The starting design is a 119-residue nanobody that rests all three CDR loops against a mostly helical surface of its target, an oxo-4-hydroxy-4-carboxy-5-ureidoimidazoline decarboxylase domain-containing protein from Saccharomycetaceae. The structures here are computed models, and the effects on binding are predicted from them, not measured.

Target: MCLPDYSCFVESDNLTEQTKVIDDLFEPSYSILRFTLRDGMFMQNAKLHAKNYAEFIELIRSRLLNICNNTEQIGPSSRDVDHLADIVGAHPRLGESAKKLSASSKKEQQKLQNNNDPIEIREMIAKLNNAYEKKYPGLRFVVFVNGRSRPQIIRDMQRRIESGNSWFEEARIAINELCDIAQDRVSKGKLQSLKCKY

Starting nanobody: QVQLQESGGGLVQAGGSLRLSCAASGTLLELYAVGWYRQAPGKQREWVAGISSIGNTKYADFVKGRFTISRDNAKNTVFLQMNSLKPEDTAVYYCNRYLYPDYRGEGPWGKGTQVTVSS

Computed backbone of the complex, before any changes:
Amino acid sequence: MCLPDYSCFVESDNLTEQTKVIDDLFEPSYSILRFTLRDGMFMQNAKLHAKNYAEFIELIRSRLLNICNNTEQIGPSSRDVDHLADIVGAHPRLGESAKKLSASSKKEQQKLQNNNDPIEIREMIAKLNNAYEKKYPGLRFVVFVNGRSRPQIIRDMQRRIESGNSWFEEARIAINELCDIAQDRVSKGKLQSLKCKY
Amino acid sequence: QVQLQESGGGLVQAGGSLRLSCAASGTLLELYAVGWYRQAPGKQREWVAGISSIGNTKYADFVKGRFTISRDNAKNTVFLQMNSLKPEDTAVYYCNRYLYPDYRGEGPWGKGTQVTVSS
Repeated sequence: MCLPDYSCFVESDNLTEQTKVIDDLFEPSYSILRFTLRDGMFMQNAKLHAKNYAEFIELIRSRLLNICNNTEQIGPSSRDVDHLADIVGAHPRLGESAKKLSASSKKEQQKLQNNNDPIEIREMIAKLNNAYEKKYPGLRFVVFVNGRSRPQIIRDMQRRIESGNSWFEEARIAINELCDIAQDRVSKGKLQSLKCKY
Repeated sequence: QVQLQESGGGLVQAGGSLRLSCAASGTLLELYAVGWYRQAPGKQREWVAGISSIGNTKYADFVKGRFTISRDNAKNTVFLQMNSLKPEDTAVYYCNRYLYPDYRGEGPWGKGTQVTVSS
């Protein structure tokens, strides 16, 4: 993944190119754009207080966690519940077919795509995805794999499904995982040295 | 808190049959692979049979063809049908959840159920 210099991104007049950056970091979602690029106060805060992509992502983390906490106080009928679900649900399921994955998601799930592993593991992950989504409507199980093995991931899924966590507790976990994935994408991304004045 | 309760053991003559049951609380067995294990006095606990969360079964070589593992997810229960029992099958039998490829069981363990096969 190639990213423009942060200063070029944050100061850009080109919303289409800014959207491309957000989509690469967080997967395409109108709801993520609503809370970030299309929120003038958020973007002014980012221009003042974030000096690089890593700090920008932390501002997004704080904003999404605050929205989740506020929505929890208001209740599950809030439109922000739907927006949070849209942001989380834009991320592909673990074990998704390689044909359906973005380039970044394909690299992140590379260890799970080994066809020489027992078919049982792949089917078990699919069953766990379905169980998670049934318990937490609108959410998906999102985890920053970070080189963890298939057994470790399966155990995490089982624990999360059997947790006493509320929908909002799971949404907060998912938000943190999405932001950790975005941070990893930045650290592994190639910066493109483009002139901001185009 | 996870609790596993084994039952169905007893004294049986060689060639006989027993059906063991493993009932769980505090966990949904359907999300896990579940195995039967046995431990004879002075020996380490050994895996006997397993059933995956998707229903695939696997058996240790020493019991293949004689035992059948099954599950009833509605009752949160796993069974071991043991046929053609031999004196060397005498042991305390336990169930536990496990995670492939490590068959050693995750704990906590129940009290087990004693199976005694007389000649």

Numbering runs sequentially along each chain, without an antibody scheme. Every residue mentioned with a number of 118 or higher is the target's, and the rest are the binder's.

CDR1 gathers around the target's E162, which hydrogen-bonds to T27, Y32 and the backbone of L28. Y32 also leans on Q158, while L31 lies against L128, I161 and E162 and makes a backbone hydrogen bond to Q158. In CDR2, S52 meets E120, S53 meets K127, and I54 spans E120 and E123. CDR3 sets L99 against P151 and I154 and Y100 against P118, and its E106 forms a salt bridge with R155. This design is the first baseline, and a substitution is carried forward only if its step improves on the baseline of the moment.

The first step is I54L, and predicted binding is about unchanged relative to the baseline. Isoleucine at this CDR2 position touches the target's E120 and E123, whereas leucine touches E123 and K127. Moving the branch point shifts the contact but still leaves a hydrocarbon among charged residues, which may be why neither isomer has the advantage. I54 stays.

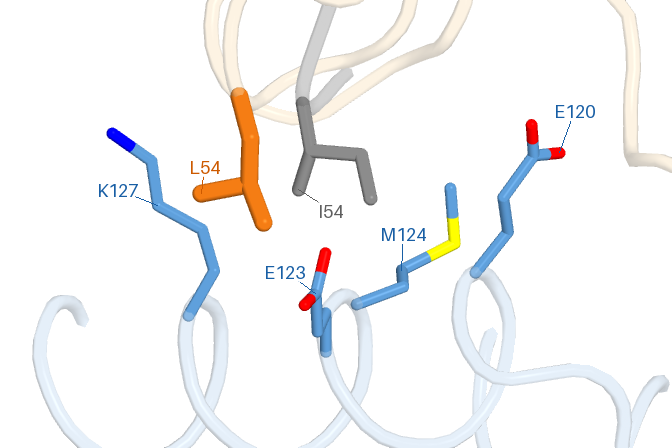
I54L beside the target's E120, E123, M124 and K127, with the old side chain in gray, the new one in orange and target residues in blue. Each close-up shows one of several predicted models, with close polar atoms joined by dashes; the discussion ignores those that don't recur across predictions.

For S53R, also in CDR2, the predicted binding outlook is strongly negative. The small serine sits against the target's K127, but the arginine variant cannot be placed reliably, so there are no new contacts to interpret. Crowding or repulsion from the lysine would be plausible, though both are conjecture. The baseline keeps S53.

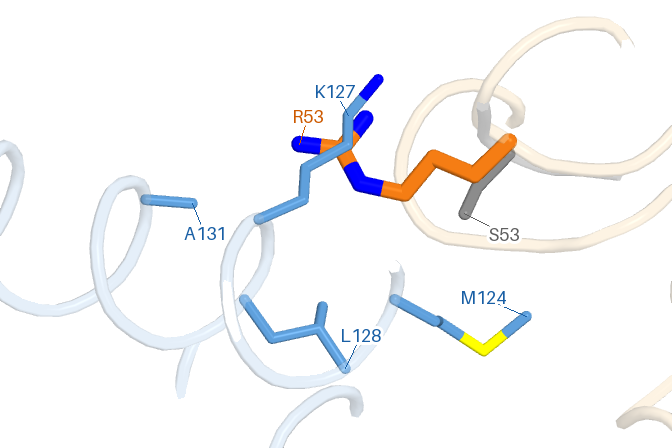
S53R, with the variant laid onto the earlier design's pose, near the target's M124, K127, L128 and A131.

In the presence of L28Q, modelled binding appears essentially unaffected. This CDR1 residue hydrogen-bonds to the target's E162 through its backbone, and glutamine does so just as leucine does. The main chain seems to be doing the work, with the new amide finding no partner of its own. The substitution is not kept.

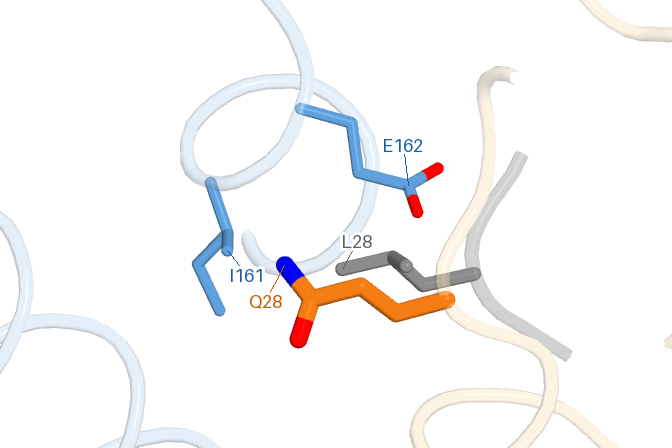
L28Q next to the target's I161 and E162.

Predicted affinity following T27S turns out about the same. Threonine and serine both carry a hydroxyl, and either one at this CDR1 position hydrogen-bonds to the target's E162. The extra methyl of threonine apparently contributes little, but with nothing gained, T27 remains.

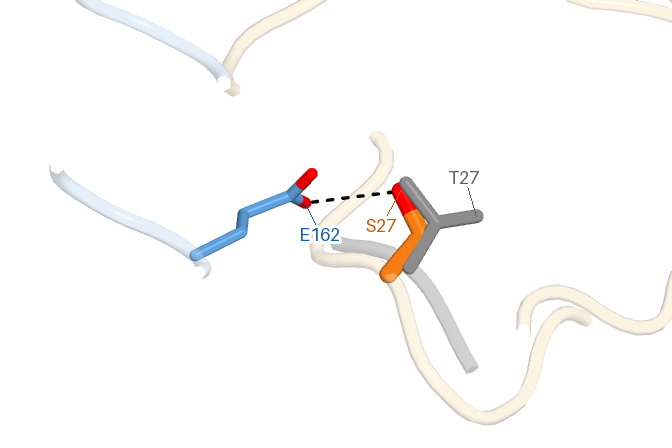
T27S with the target's E162.

Introducing L28F+S53T into the binder strengthens predicted binding, and the pair enters the baseline. In CDR1, F28 keeps the backbone hydrogen bond to the target's E162 and now also rests against that residue. In CDR2, T53 retains the contact with K127 and reaches M124, whose nonpolar side chain is a reasonable partner for an added methyl. Each substitution extends the packing, but since they arrive together, the gain cannot be assigned to either.

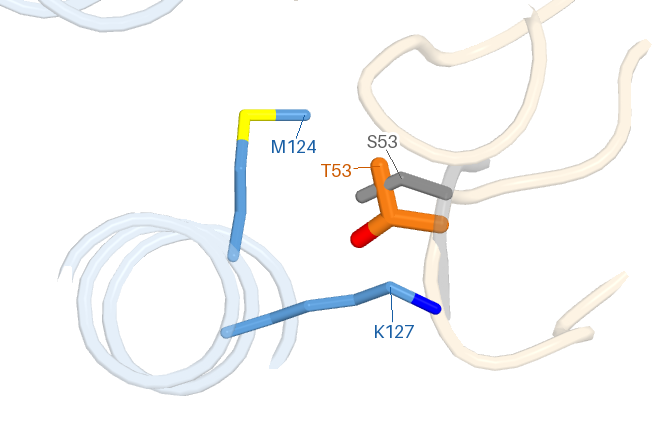
S53T beside the target's M124 and K127.

The next step is I54S, and computed binding improves relative to the new baseline. There, isoleucine lies against the target's E123 alone. Serine keeps that contact and adds a hydrogen bond to the glutamate. Given that leucine made no real difference here, the likely lesson is that this position benefits from a hydrogen-bond donor facing the carboxylate and has little use for hydrophobic bulk. S54 is carried forward.

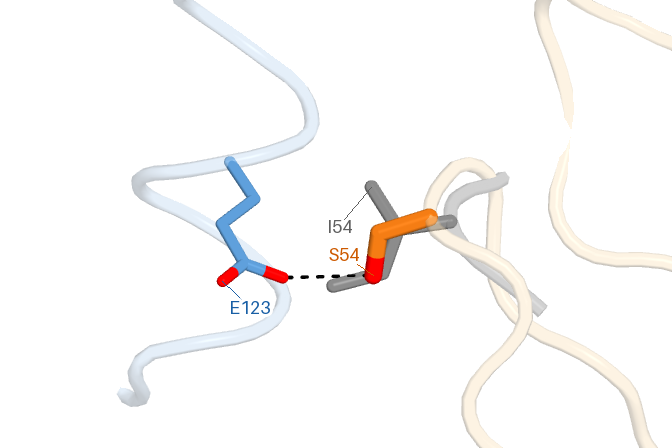
I54S with the target's E123.

With L31F, in CDR1, the predicted outlook for binding is negative. Leucine fits against the target's L128, I161 and E162. Phenylalanine keeps the first two, along with the backbone hydrogen bond to Q158, but trades E162 for A131. Both side chains are hydrophobic, so the difference is probably one of shape, with a flat, larger ring suiting this patch less well than a compact branched chain. L31 is retained.

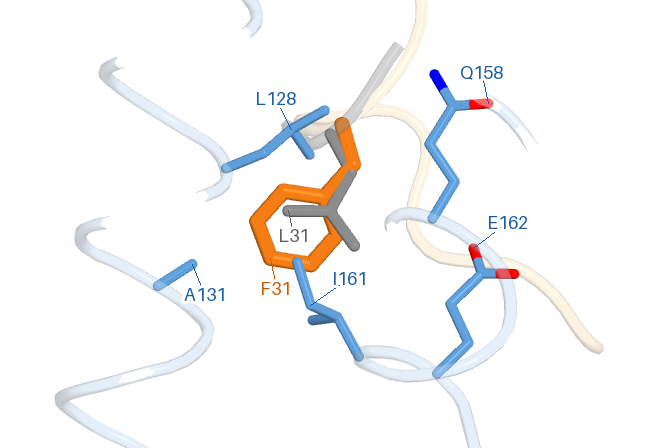
L31F among the target's L128, A131, Q158, I161 and E162.

With Y32I+T53V present, modelled binding appears greatly diminished. In the baseline, Y32 of CDR1 lies against the target's Q158 and E162 and hydrogen-bonds to the latter, while T53 of CDR2 now touches only M124. The variant has no trustworthy placement on the target. Chemically, isoleucine gives up both the ring and the hydroxyl of tyrosine, and valine keeps the shape of threonine without its hydroxyl. The first is the more drastic change, but this step cannot separate them, and both are dropped.

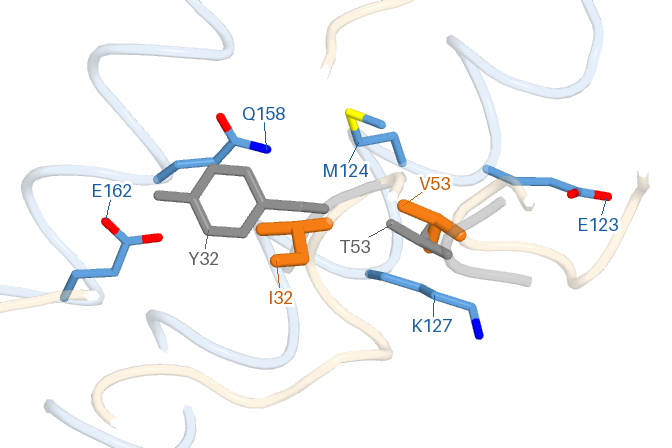
Y32I+T53V with the target's E123, M124, K127, Q158 and E162.

After S52D, computed affinity comes out roughly unchanged. The CDR2 serine touches the target's E120, whereas aspartate loses that contact and brings a negative charge close to E123. That would ordinarily look unfavorable, and the contacts do not explain why it is tolerated. S52 stays.

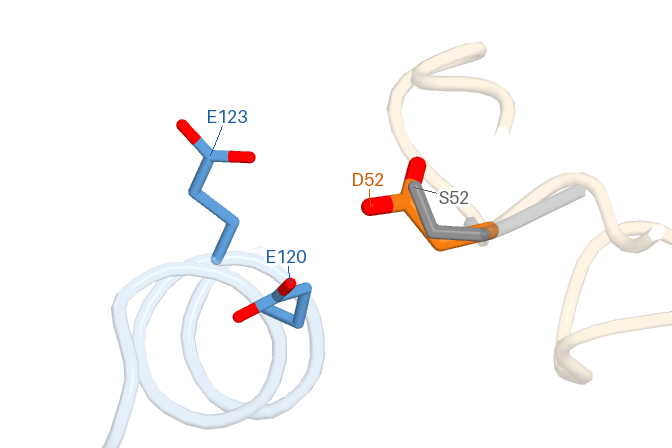
S52D near the target's E120 and E123.

Placing L99I in the binder's CDR3 weakens predicted binding. In the current baseline, leucine touches the target's M124 as well as P151, I154 and R155, bridging two helical segments. Isoleucine holds the latter three but loses M124. Branching closer to the backbone probably leaves less bulk at the far end to span the gap, so even an isomer is an imperfect stand-in. The baseline keeps L99.

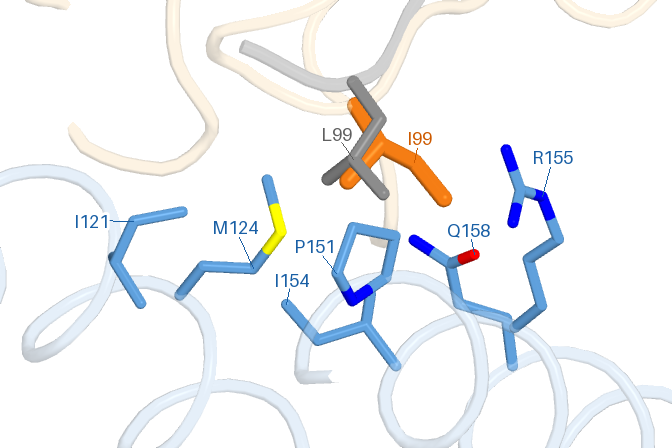
L99I among the target's I121, M124, P151, I154, R155 and Q158.

For Y100E, the prediction is weakened binding relative to the baseline. This CDR3 tyrosine by now lies across the target's P118, E120 and I121. Glutamate gives up that packing and puts its carboxylate near that of E120. An aromatic face is a natural partner for proline and isoleucine, so lost surface and charge repulsion may both contribute. Y100 remains.

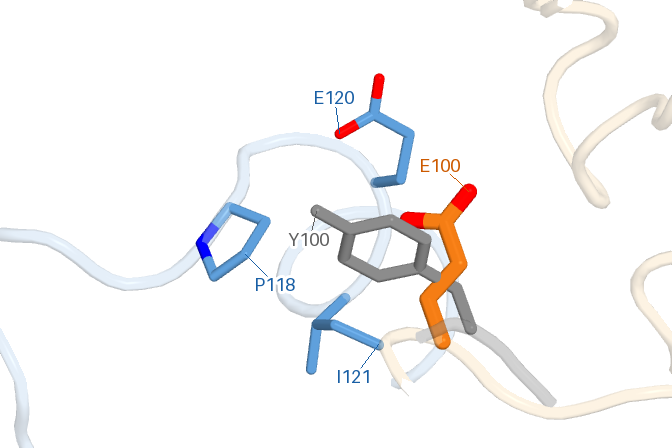
Y100E beside the target's P118, E120 and I121.

The computed outlook for K58P is roughly neutral. In the baseline, this CDR2 lysine forms a salt bridge with the target's E120, while proline makes no consistent contact with the target. The bridge therefore seems to be worth little, as can happen when a flexible ion pair competes with water. Proline offers no gain either, and K58 stays.

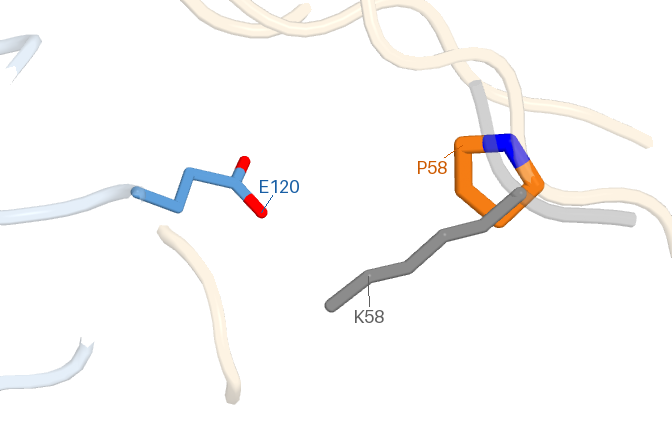
K58P with the target's E120.

In the presence of N56R, modelled binding appears enhanced. The CDR2 asparagine only grazes the target's E123. Arginine extends along I119, E120 and E123 and forms a salt bridge with the last of these. It likely helps through both reach and charge, since its long side chain supplies packing surface while delivering a guanidinium group to an acidic patch. R56 joins the baseline.

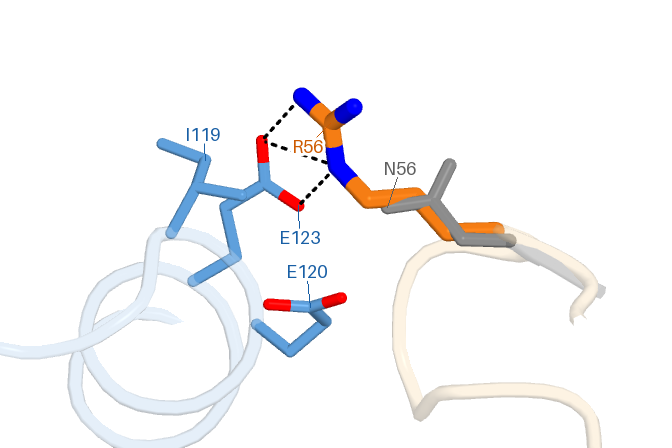
N56R alongside the target's I119, E120 and E123.

Predicted affinity following E106S turns out lower. The CDR3 glutamate pairs with the target's R155, and the short, neutral serine finds no lasting contact in its place. Losing the salt bridge is the simplest explanation. Set beside K58P, this suggests that ion pairs across one interface can differ considerably in value. E106 is retained.

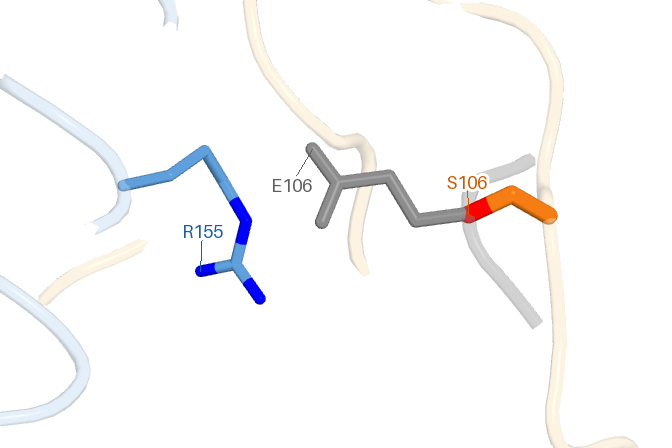
E106S with the target's R155.

Introducing Y32D+E106D into the binder sharply weakens predicted binding. In CDR3, D106 still forms the salt bridge with the target's R155. In CDR1, D32 gives up the tyrosine's packing and its hydrogen bond to E162, pairing instead with R155 and hydrogen-bonding to Q158. The changes spread further: L31 exchanges E162 for A131, T53 regains K127, Y100 loses I121, and the binder's R97 comes close to the like-charged R155. The new polar contacts apparently cannot offset the lost packing and the rearrangement, although the shorter acid at 106 may share the cost. Neither substitution is kept.

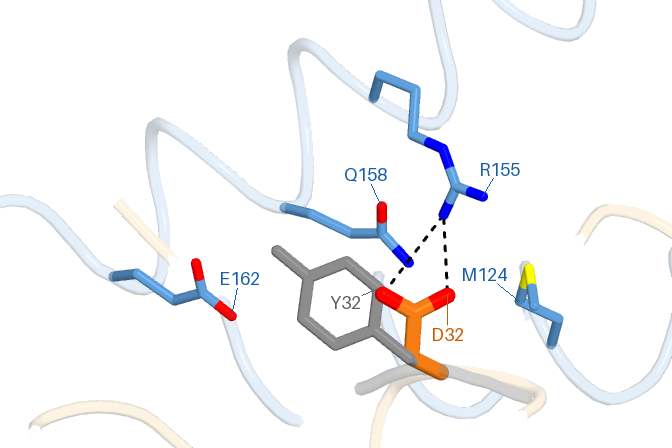
Y32D near the target's M124, R155, Q158 and E162.

For Y32Q+S54N, the prediction is much weaker binding than the baseline's. Q32 hydrogen-bonds to the target's R155 and Q158 but lacks the tyrosine's packing and its bond to E162. In CDR2, N54 still touches E123, without the hydrogen bond that serine makes. Elsewhere, T53 gains a backbone hydrogen bond to K127 and Y100 trades I121 for E120, while L31 loses E162, L99 loses I154, and R97 again approaches R155. Both substitutions remove an interaction that looks useful, so either or both could be responsible, and the baseline stands.

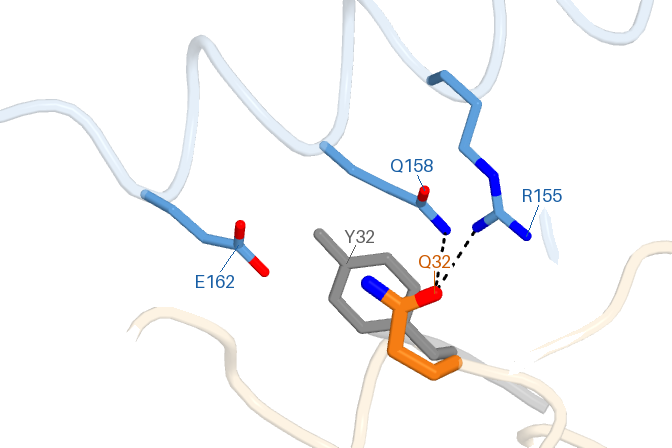
Y32Q beside the target's R155, Q158 and E162.

The best design overall carries L28F+S53T+I54S+N56R. It is predicted to bind far better than the starting nanobody, and its interface is modelled with confidence.

Final nanobody: QVQLQESGGGLVQAGGSLRLSCAASGTFLELYAVGWYRQAPGKQREWVAGISTSGRTKYADFVKGRFTISRDNAKNTVFLQMNSLKPEDTAVYYCNRYLYPDYRGEGPWGKGTQVTVSS

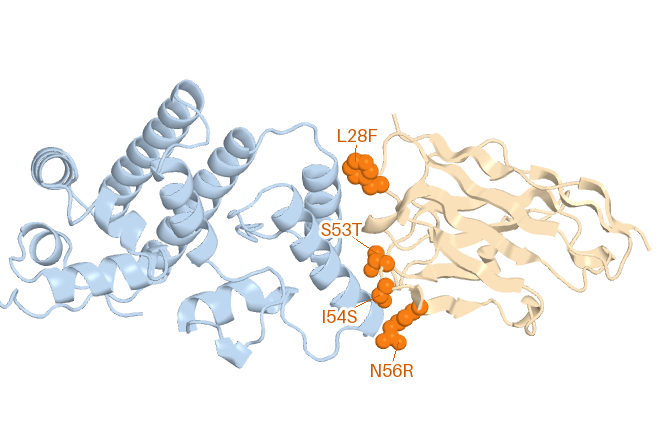
The whole final complex, with the target in pale blue, the binder in pale orange and the side chains that differ from the start as orange spheres.

Along the target's acidic stretch at E120 and E123, the predictions favor a small hydrogen-bond donor at binder position 54 and a long, positively charged arginine at 56. Charge alone is an unreliable guide there, since removing K58 or adding an acid at 52 changes little. Position 53, beside the target's M124 and K127, does well with serine or threonine, and arginine is to be avoided. Threonine at 53 and phenylalanine at 28 are supported as a pair.

Around the target's Q158 and E162, the models favor leucine over phenylalanine at 31, accept either serine or threonine at 27, and preserve the backbone hydrogen bond from 28 with each side chain tried. Tyrosine is the prudent choice at 32, because every variant that replaces it fares far worse, though always in the company of a second substitution. In CDR3, the predictions favor leucine at 99 to bridge M124 and the segment around I154, an aromatic ring at 100 against P118 and I121, and glutamate at 106 to pair with R155. They argue against moving the branch point at 99, putting an acid at 100, or giving up the charge at 106.